Researcher: The target is a helix-turn-helix transcriptional regulator from Coriobacteriia, possibly one domain of it.

Target sequence: MTNFKKAVGHRIRVARTDARMTQEDLAKASGVSPTGIVNIENGYSSPTLENAYKIAKAIGCTVNDLCGWGQR

Starting antibody Fv, with heavy (HC) and light (LC) chains each numbered sequentially: VH: QVQLQESGPGLVKPSQTLSLTCTVSGGSSSDDDAYWSWIRQPPGKGLEWIGVINLNGYTKYSPSLKSRVSISWDTSKNQFSLKLSSVTPADTAVYYCARDKFLGYHWYIAYWGQGTMVTVSS VL: QSALTQPPSVSGTPGQSVTISCAGANNDVGAINYVSWYQQLPGTAPKLMIYKVSNRPSGIPDRFSGSKSGNTASLTISGLQAEDEADYYCASMAKFQATVFGTGTKLTVL

Modelled complex:
């Protein structure tokens, strides 16, 4: 469980960086709160399905990418 | 189909602020991955990206223009606007608004407005 | 300056195939991963022809094709027609901006 939260958070951080966005940029682009982005990326909380969808859409990837499925 | 129409003054004096509006119509069935951009083309020259906005208020601007540019939405009128401050004759160009997509780690410009010529002259 | 490099002009005769190149630096300094291509007919706005290297939007003839090899993308127009005479631009994402355009190529149909 804890490893899953950290893995998802890391994938979001990598994808956000690949999209050339700051955490503040991602919060604005996705509509997820800045605190929510920070907590999700640091592995302190799991995103809801809705927030994972919003994040994925904002950075041009899929929810599967955030889960570690279908990488490459 | 999404349609985009630029509007604004065609002549602006140096040092003033260039202000354009893009009216968006058709095809806007709440596509939440939509991004909206401004591009310009000086006469006889190539295309230059200015910046992008989405409905949540995210913006990104060309580094060369960042200090002088702002893009904003007016959701009540389904319009987004460009303001470029302290203009010079080098800002003379055709200005396009556009609808972008960002999907699969790829930015591309799906729909373009027809463009409006803005001349900066004394 | 991460502009994508295109030849200033190319030419061909009707029925011929022509190829327009688009080159940049790798990765965060303007390397081409995914590219889009735009056609600009004289006096008109640009039009999307190819996205994600090789995908055609609905309504674009299959004689327009895209490819990529290494750090160079290519637009190929087979069965060249007079109405293909236009300026062509490639575009890609760059480190500090969502879109950087190529320098543009004027295609002349002889």
């Amino acid at each position: 469980m804890t490893n899953f939260k950290k893995a998802v958070g890391h994938r979001i951080r990598v994808a956000r960086t690949d999209a050339r966005m700051t955490q503040e940029d991602l919060a604005k682009a996705s509509g997820v709160s800045p605190t929510g982005i920070v907590n999700i990326e640091n592995g302190y909380s799991s995103p809801t399905l809705e927030n994972a969808y919003k994040i994925a859409k904002a950075i041009g990837c899929t929810v599967n990418d955030l889960c570690g499925w279908g990488q490459r | 189909q999404v349609q985009l129409q630029e509007s604004g003054p065609g002549l602006v004096k140096p040092s003033q602020t260039l202000s354009l509006t893009c009216t968006v119509s058709g095809g806007s069935s709440s596509d939440d991955d939509a991004y909206w951009s401004w591009i310009r083309q000086p006469p006889g020259k190539g295309l230059e990206w200015i910046g992008v906005i989405n409905l949540n208020g995210y913006t990104k601007y060309s580094p060369s223009l960042k200090s002088r540019v702002s893009i904003s939405w007016d959701t009540s009128k389904n319009q987004f606007s460009l303001k470029l401050s302290s203009v010079t004759p080098a800002d003379t160009a055709v200005y396009y608004c556009a609808r972008d997509k960002f999907l699969g780690y790829h930015w591309y410009i799906a729909y373009w407005g027809q463009g409006t010529m803005v001349t900066v002259s004394s | 300056q991460s502009a994508l490099t295109q030849p200033p002009s190319v030419s061909g005769t009707p029925g011929q195939s022509v190829t327009i190149s688009c080159a940049g630096a790798n990765n965060d300094v303007g390397a081409i991963n995914y590219v889009s291509w735009y056609q600009q007919l004289p006096g008109t706005a640009p039009k999307l022809m190819i996205y994600k290297v090789s995908n055609r939007p609905s309504g674009i003839p299959d004689r327009f094709s895209g490819s990529k090899s290494g750090n160079t993308a290519s637009l190929t127009i087979s069965g060249l027609q007079a109405e293909d005479e236009a300026d062509y631009y490639c575009a890609s994402m760059a480190k500090f901006q969502a879109t950087v355009f190529g320098t543009g190529t004027k295609l002349t149909v002889l």

Modeller: All structures and binding outcomes here are computed predictions, not assay measurements.

Researcher: With the starting design as the reference, what does HC Y58W + LC K95P do?

Modeller: Predicted affinity falls sharply. HC Y58, in CDR-H2, rests against target M21, D25, K28 and A29, while LC K95, in CDR-L3, has no stable contact. The candidate cannot be placed reliably on the target. Tryptophan may be too bulky, or proline may distort its loop.

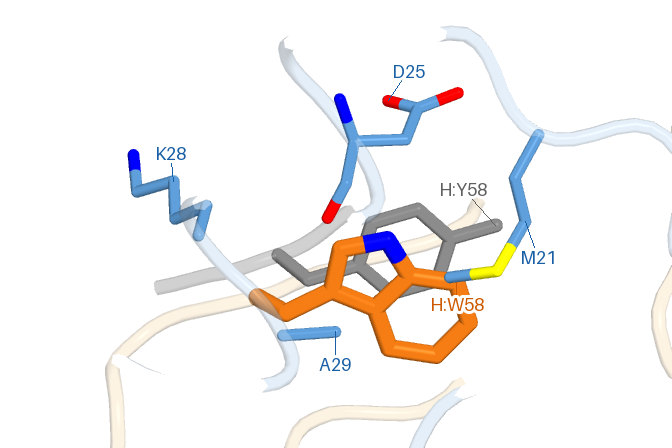
HC Y58W beside target M21, D25, K28 and A29, with the old side chain gray, the new one orange and target residues blue. In every panel, a dashed line is a polar contact in that particular model; the text follows the consensus of the predictions, so the two can differ.

Researcher: And HC Y58V alone?

Modeller: It scores far below the reference, with no dependable binding geometry. Valine is hydrophobic but short, and probably cannot cover the surface that the tyrosine ring spans.

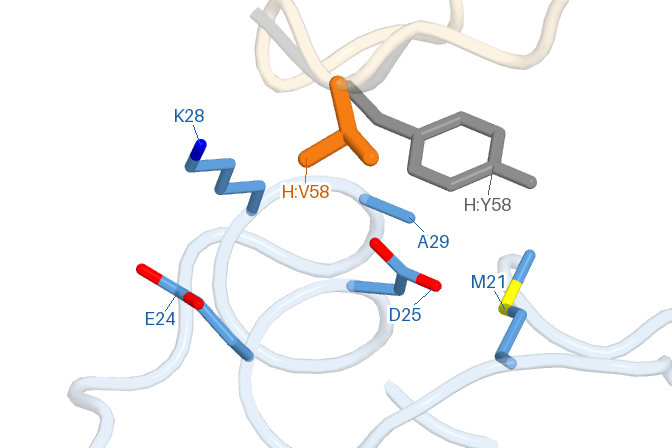
HC Y58V, laid onto the reference pose, with target M21, E24, D25, K28 and A29.

Researcher: What about HC Y35R + HC N56S?

Modeller: The pair is predicted to be deleterious. HC Y35, in CDR-H1, grazes target A29 and A58, and HC N56, in CDR-H2, lies against target K28. The new pose is uncertain. Arginine may be unwelcome near the target's lysines, or serine too short.

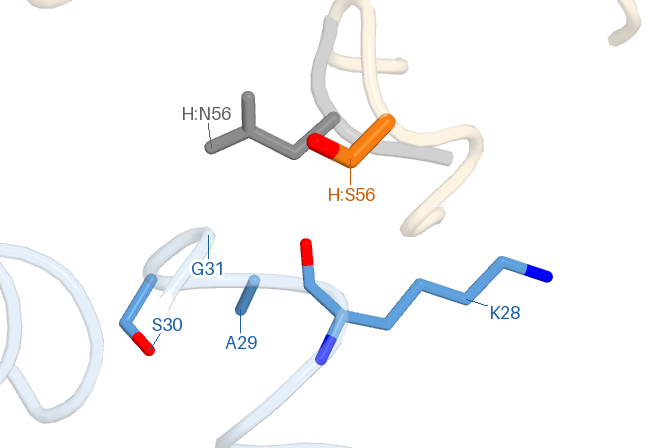
HC N56S with target K28, A29, S30 and G31.

Researcher: How does HC N56T + HC Y58E fare?

Modeller: Predicted affinity drops steeply. Both residues that lean on target K28 are replaced, and no trustworthy pose emerges. Glutamate might pair with that lysine, but it sacrifices the ring and brings negative charge near target D25. Threonine's share is unknown.

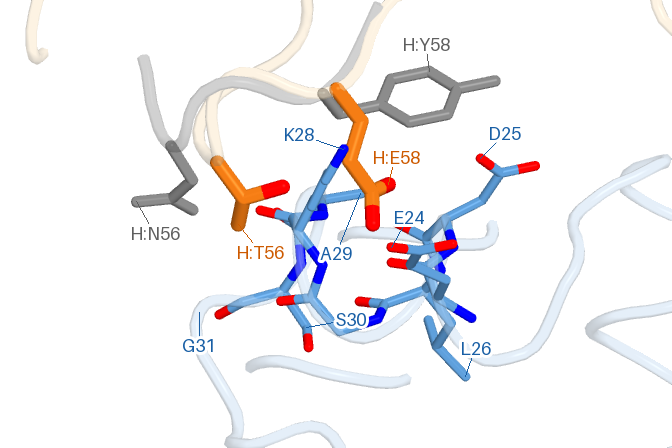
HC N56T + HC Y58E, laid onto the reference pose, with target E24 through G31.

Researcher: What happens with HC L55H?

Modeller: It is predicted to be neutral. Neither leucine nor histidine holds a contact from this CDR-H2 position, which probably explains the indifference. The starting design remains the reference.

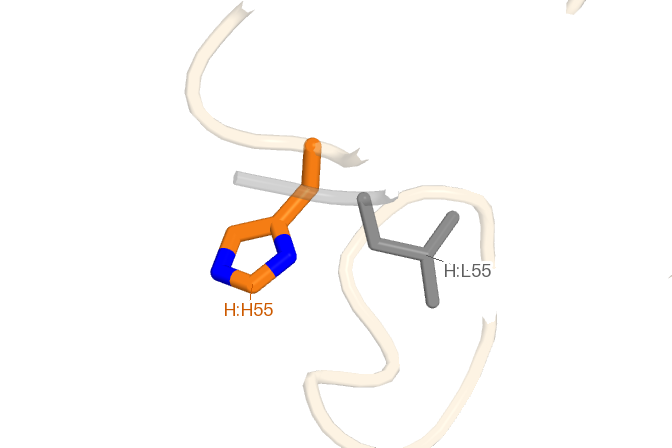
HC L55H, with no target residue near enough to draw.

Researcher: And LC Y34R, in CDR-L1?

Modeller: Predicted affinity rises, and this candidate becomes the reference. Neither side chain touches the target consistently, so the contacts do not explain the gain.

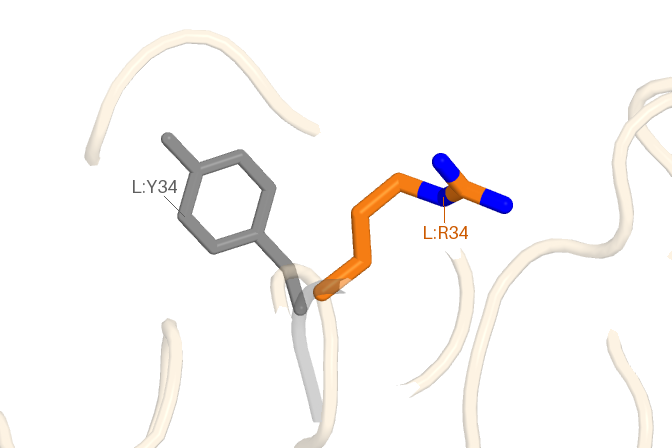
LC Y34R, with the old binder laid onto the new pose and no target residue near enough to draw.

Researcher: What does HC D100N + LC F96G do?

Modeller: It scores above the reference, and both changes carry forward. HC position 100, in CDR-H3, has no lasting contact either way. In CDR-L3, LC F96 lies against target R20, whereas glycine forms a backbone-to-backbone hydrogen bond with target I59. HC F102 gains packing on target Y53, and LC K95 on target A19. Meanwhile HC N54 loses its bond to the target A29 backbone, and HC Y105 leaves target T62. Removing the ring plausibly lets the main chain approach, though either change could be responsible.

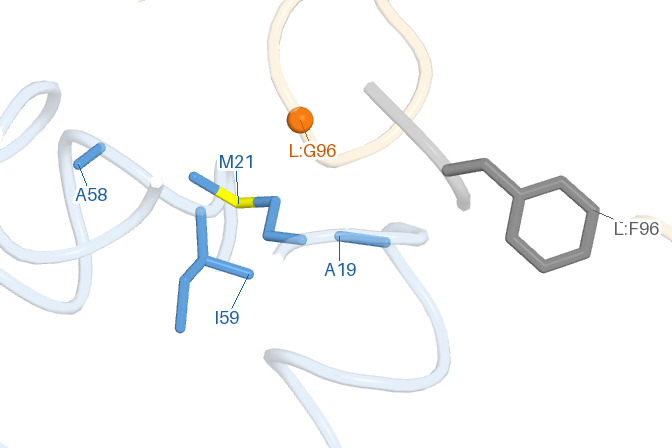
LC F96G, with the old binder laid onto the new pose, beside target A19, M21, A58 and I59.

Researcher: What about HC F102L + LC G96T?

Modeller: This is predicted to be strongly deleterious. In CDR-H3, HC F102 covers target Y53 and K57, but leucine keeps only K57. LC T96 touches target A19 instead of bonding to I59. The pose shifts: HC N54 regains its bond to target A29, but HC Y35 and LC Q97 lose theirs to the backbone of target A29 and K57, respectively, and LC K95 leaves target A19. Branched threonine may obstruct the close approach that glycine allows.

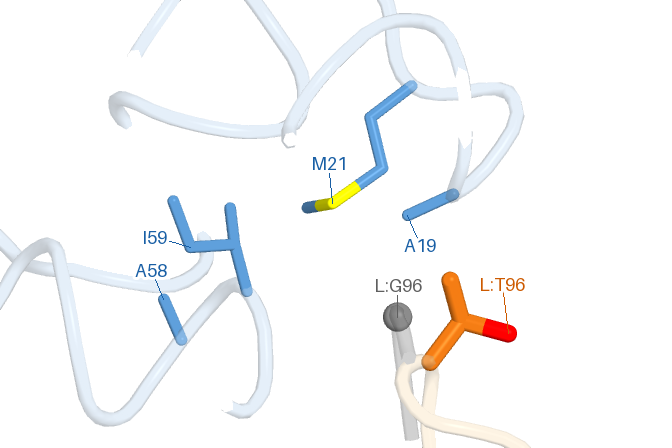
LC G96T with target A19, M21, A58 and I59.

Researcher: And HC F102P + LC G96T?

Modeller: Predicted affinity falls, and the binder sits differently. HC P102 meets target G60 instead of Y53 and K57, while LC T96 holds no contact. Both threonine candidates lose the bond to target I59, but both also remove the HC F102 ring, so the causes stay entangled.

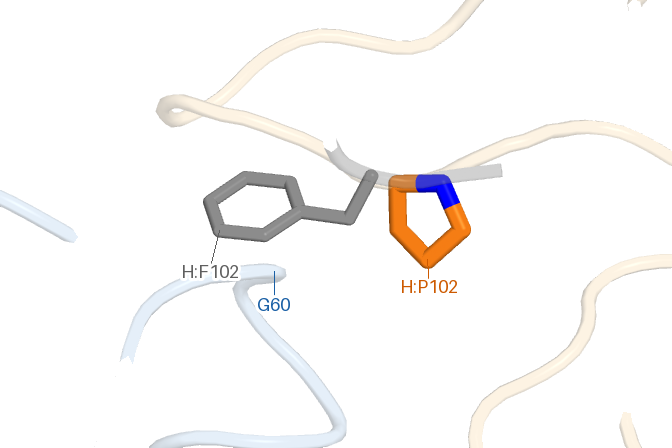
HC F102P, with the old binder laid onto the new pose, beside target G60.

Researcher: How does HC Y35G + HC F102Y compare?

Modeller: It scores below the reference. HC Y102 preserves the packing on target Y53 and K57, but HC G35 cannot make tyrosine's bond to target A29. HC N54 switches its backbone bond from target K28 to A29, HC N56 leaves target K28, and HC W107 loses its bond to target K57. New packing, by HC Y105 on target T62 and LC M93 on target G60, apparently does not compensate. Glycine may loosen CDR-H1, or the added hydroxyl may fit poorly.

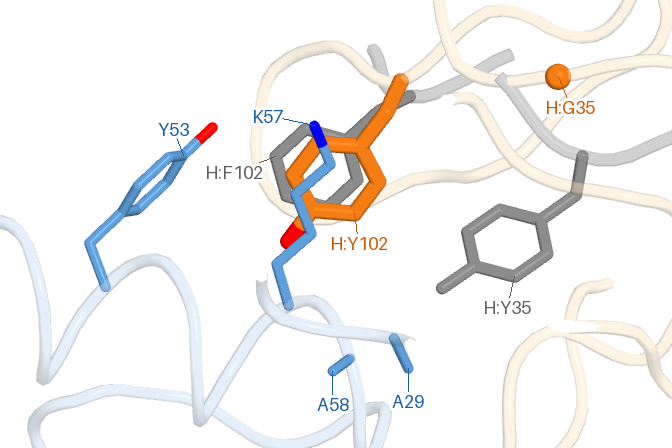
HC Y35G + HC F102Y with target A29, Y53, K57 and A58.

Researcher: What does HC Y35P + LC K95R do?

Modeller: It is predicted to be beneficial and becomes the reference. LC K95 lies against target A19, I59 and G60; arginine keeps the A19 contact and hydrogen-bonds to the G60 backbone. Its guanidinium group suits the exposed carbonyls typical of a helix end. HC P35 gives up the bond to target A29, and LC Q97 loses its bond to target K57, so neither seems essential. Proline may also stiffen CDR-H1, and the credit cannot be divided.

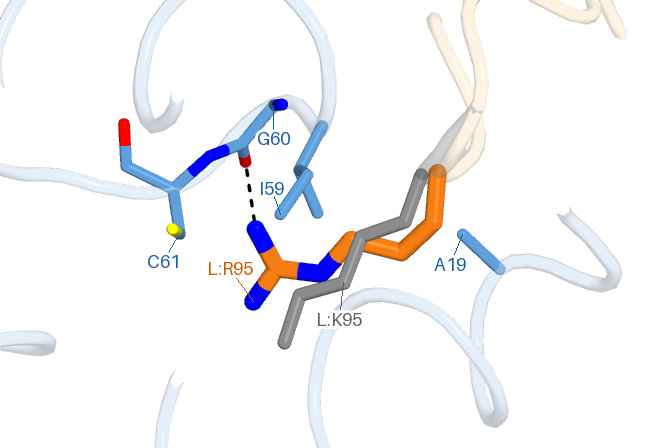
LC K95R with target A19, I59, G60 and C61.

Researcher: And HC D33Y + HC K60M?

Modeller: Predicted affinity falls. HC D33, in CDR-H1, forms a salt bridge with target K57, whereas tyrosine lies against target S30 and G31. HC K60, in CDR-H2, hydrogen-bonds to the backbone of target A19 and R20; methionine, lacking the amino group, only brushes these and M21. Loose packing seems a poor substitute for the polar links.

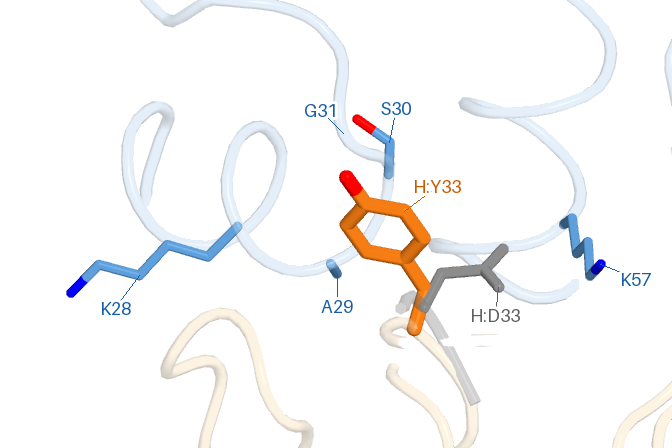
HC D33Y with target K28, A29, S30, G31 and K57.

Researcher: What about HC N54D + LC Q97K?

Modeller: It scores far below the reference, without a credible pose. HC N54, in CDR-H2, bonds to the backbone of target K28, and LC Q97, in CDR-L3, to that of target A58. Aspartate cannot donate a hydrogen bond to a carbonyl as asparagine can, and lysine may be repelled by target K57.

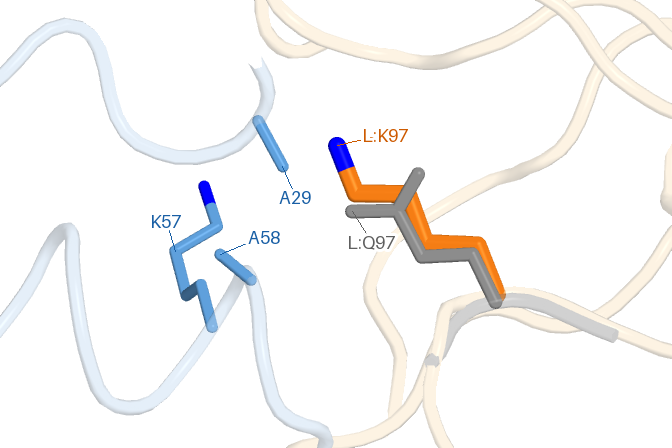
LC Q97K with target A29, K57 and A58.

Researcher: And HC N54D + HC W107F?

Modeller: Again predicted affinity falls sharply, and the placement is unreliable. HC W107, in CDR-H3, rests on target K57, and phenylalanine offers a smaller face. The shared HC N54D is a plausible cause of both drops, though no candidate isolates it.

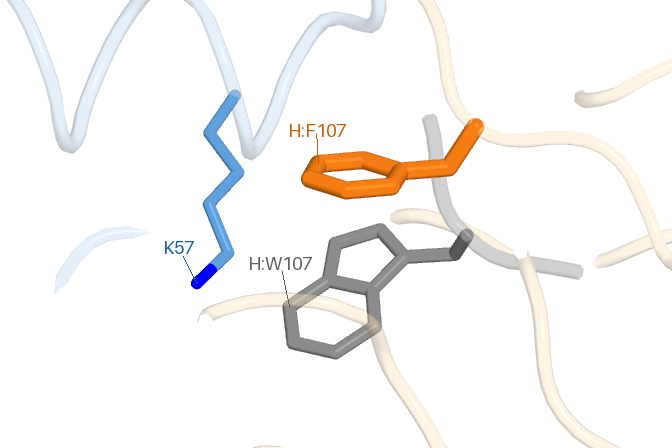
HC W107F with target K57.

Researcher: What happens with HC N56W?

Modeller: It scores level with the reference and is not kept. Asparagine touches target K28 and bonds to its backbone; tryptophan loses the bond but spreads over target K28, A29, S30 and G31. The wider contact may offset the loss.

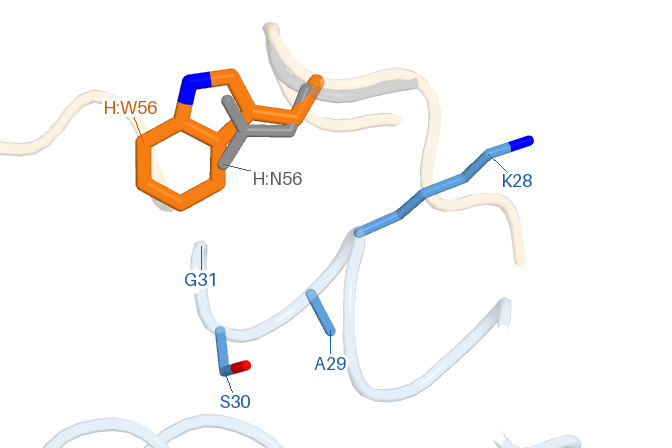
HC N56W with target K28, A29, S30 and G31.

Researcher: How does HC K60Y fare?

Modeller: It is predicted to be strongly deleterious. The bonds to target A19 and R20 vanish, and tyrosine finds no stable replacement. LC G96 also loses its bond to target I59, and LC R95 ends up near the like charge of target R20. Since this is a lone change, the lysine appears to anchor the surrounding interface.

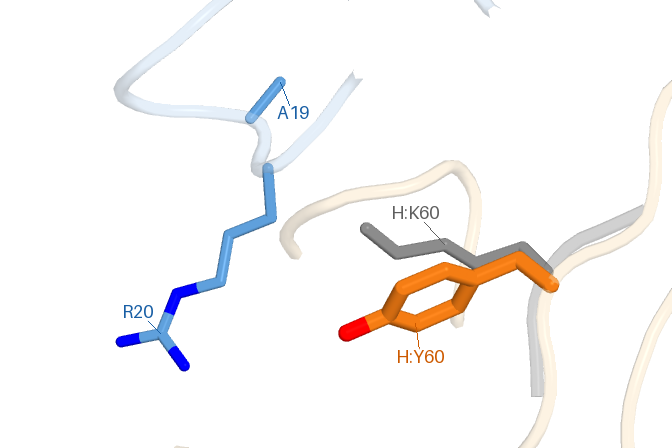
HC K60Y with target A19 and R20.

Researcher: And HC G57L, in CDR-H2?

Modeller: Predicted affinity is essentially unchanged, so the reference stays. Glycine and leucine both just skim target K28, suggesting spare room but little to grip.

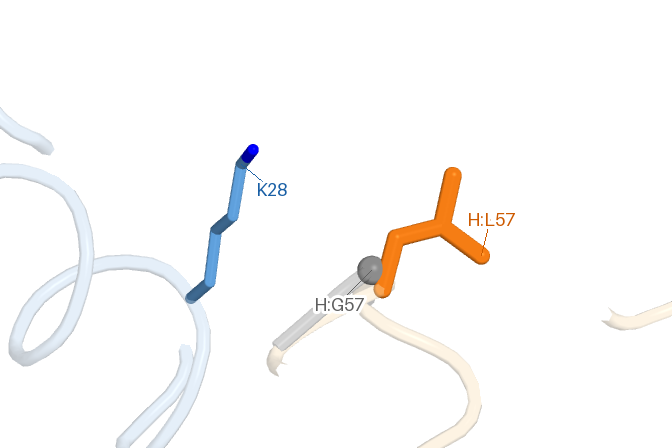
HC G57L with target K28.

Researcher: What about HC G57V + LC R95L?

Modeller: It scores below the reference. HC V57 still only grazes target K28. LC L95 touches target D18, A19 and G60 but loses the hydrogen bond to G60. Because HC position 57 tolerates leucine, the missing arginine is the likelier cause, though valine could strain its loop.

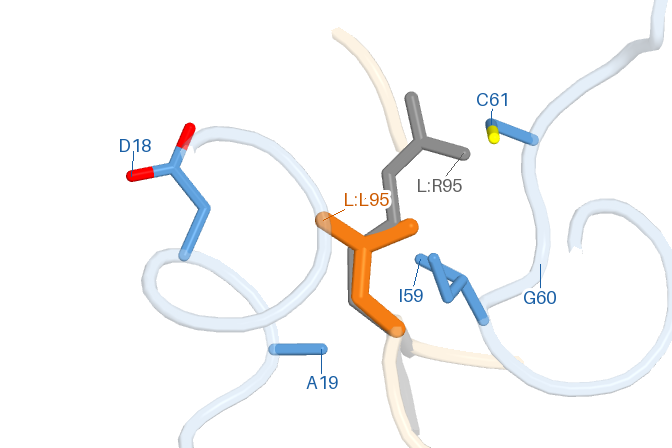
LC R95L with target D18, A19, I59, G60 and C61.

Researcher: Which design is best overall?

Modeller: The one carrying HC Y35P + HC D100N + LC Y34R + LC K95R + LC F96G. Its predicted affinity is far above the starting design's, and its interface is modelled with confidence.

Final sequence: VH: QVQLQESGPGLVKPSQTLSLTCTVSGGSSSDDDAPWSWIRQPPGKGLEWIGVINLNGYTKYSPSLKSRVSISWDTSKNQFSLKLSSVTPADTAVYYCARNKFLGYHWYIAYWGQGTMVTVSS VL: QSALTQPPSVSGTPGQSVTISCAGANNDVGAINRVSWYQQLPGTAPKLMIYKVSNRPSGIPDRFSGSKSGNTASLTISGLQAEDEADYYCASMARGQATVFGTGTKLTVL

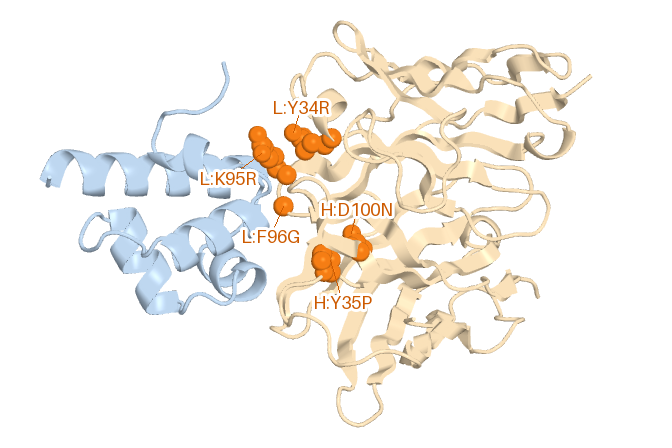
The final complex, with the target pale blue, the binder pale orange and side chains that differ from the start as orange spheres.

Researcher: What does this target want from a binder?

Modeller: The predictions favor hydrogen bonds to the target's backbone, supported by aromatic packing. Around target A19, R20 and A58 to G60, that means long donors at HC K60 and LC R95, an amide at LC Q97, and tiny LC G96 to let the main chain approach. On the helix bearing target K28, they favor the ring of HC Y58 and the amide of HC N54, while HC position 56 accepts asparagine or tryptophan. Target K57 suits acidic HC D33 together with aromatic HC F102 and HC W107.

The clearest things to avoid, each seen in a lone change, are shrinking HC Y58 to valine and putting tyrosine in place of HC K60. Paired changes also argue against aspartate at HC position 54, threonine at LC position 96, and trading the salt bridge or the LC R95 bond for hydrophobic contact.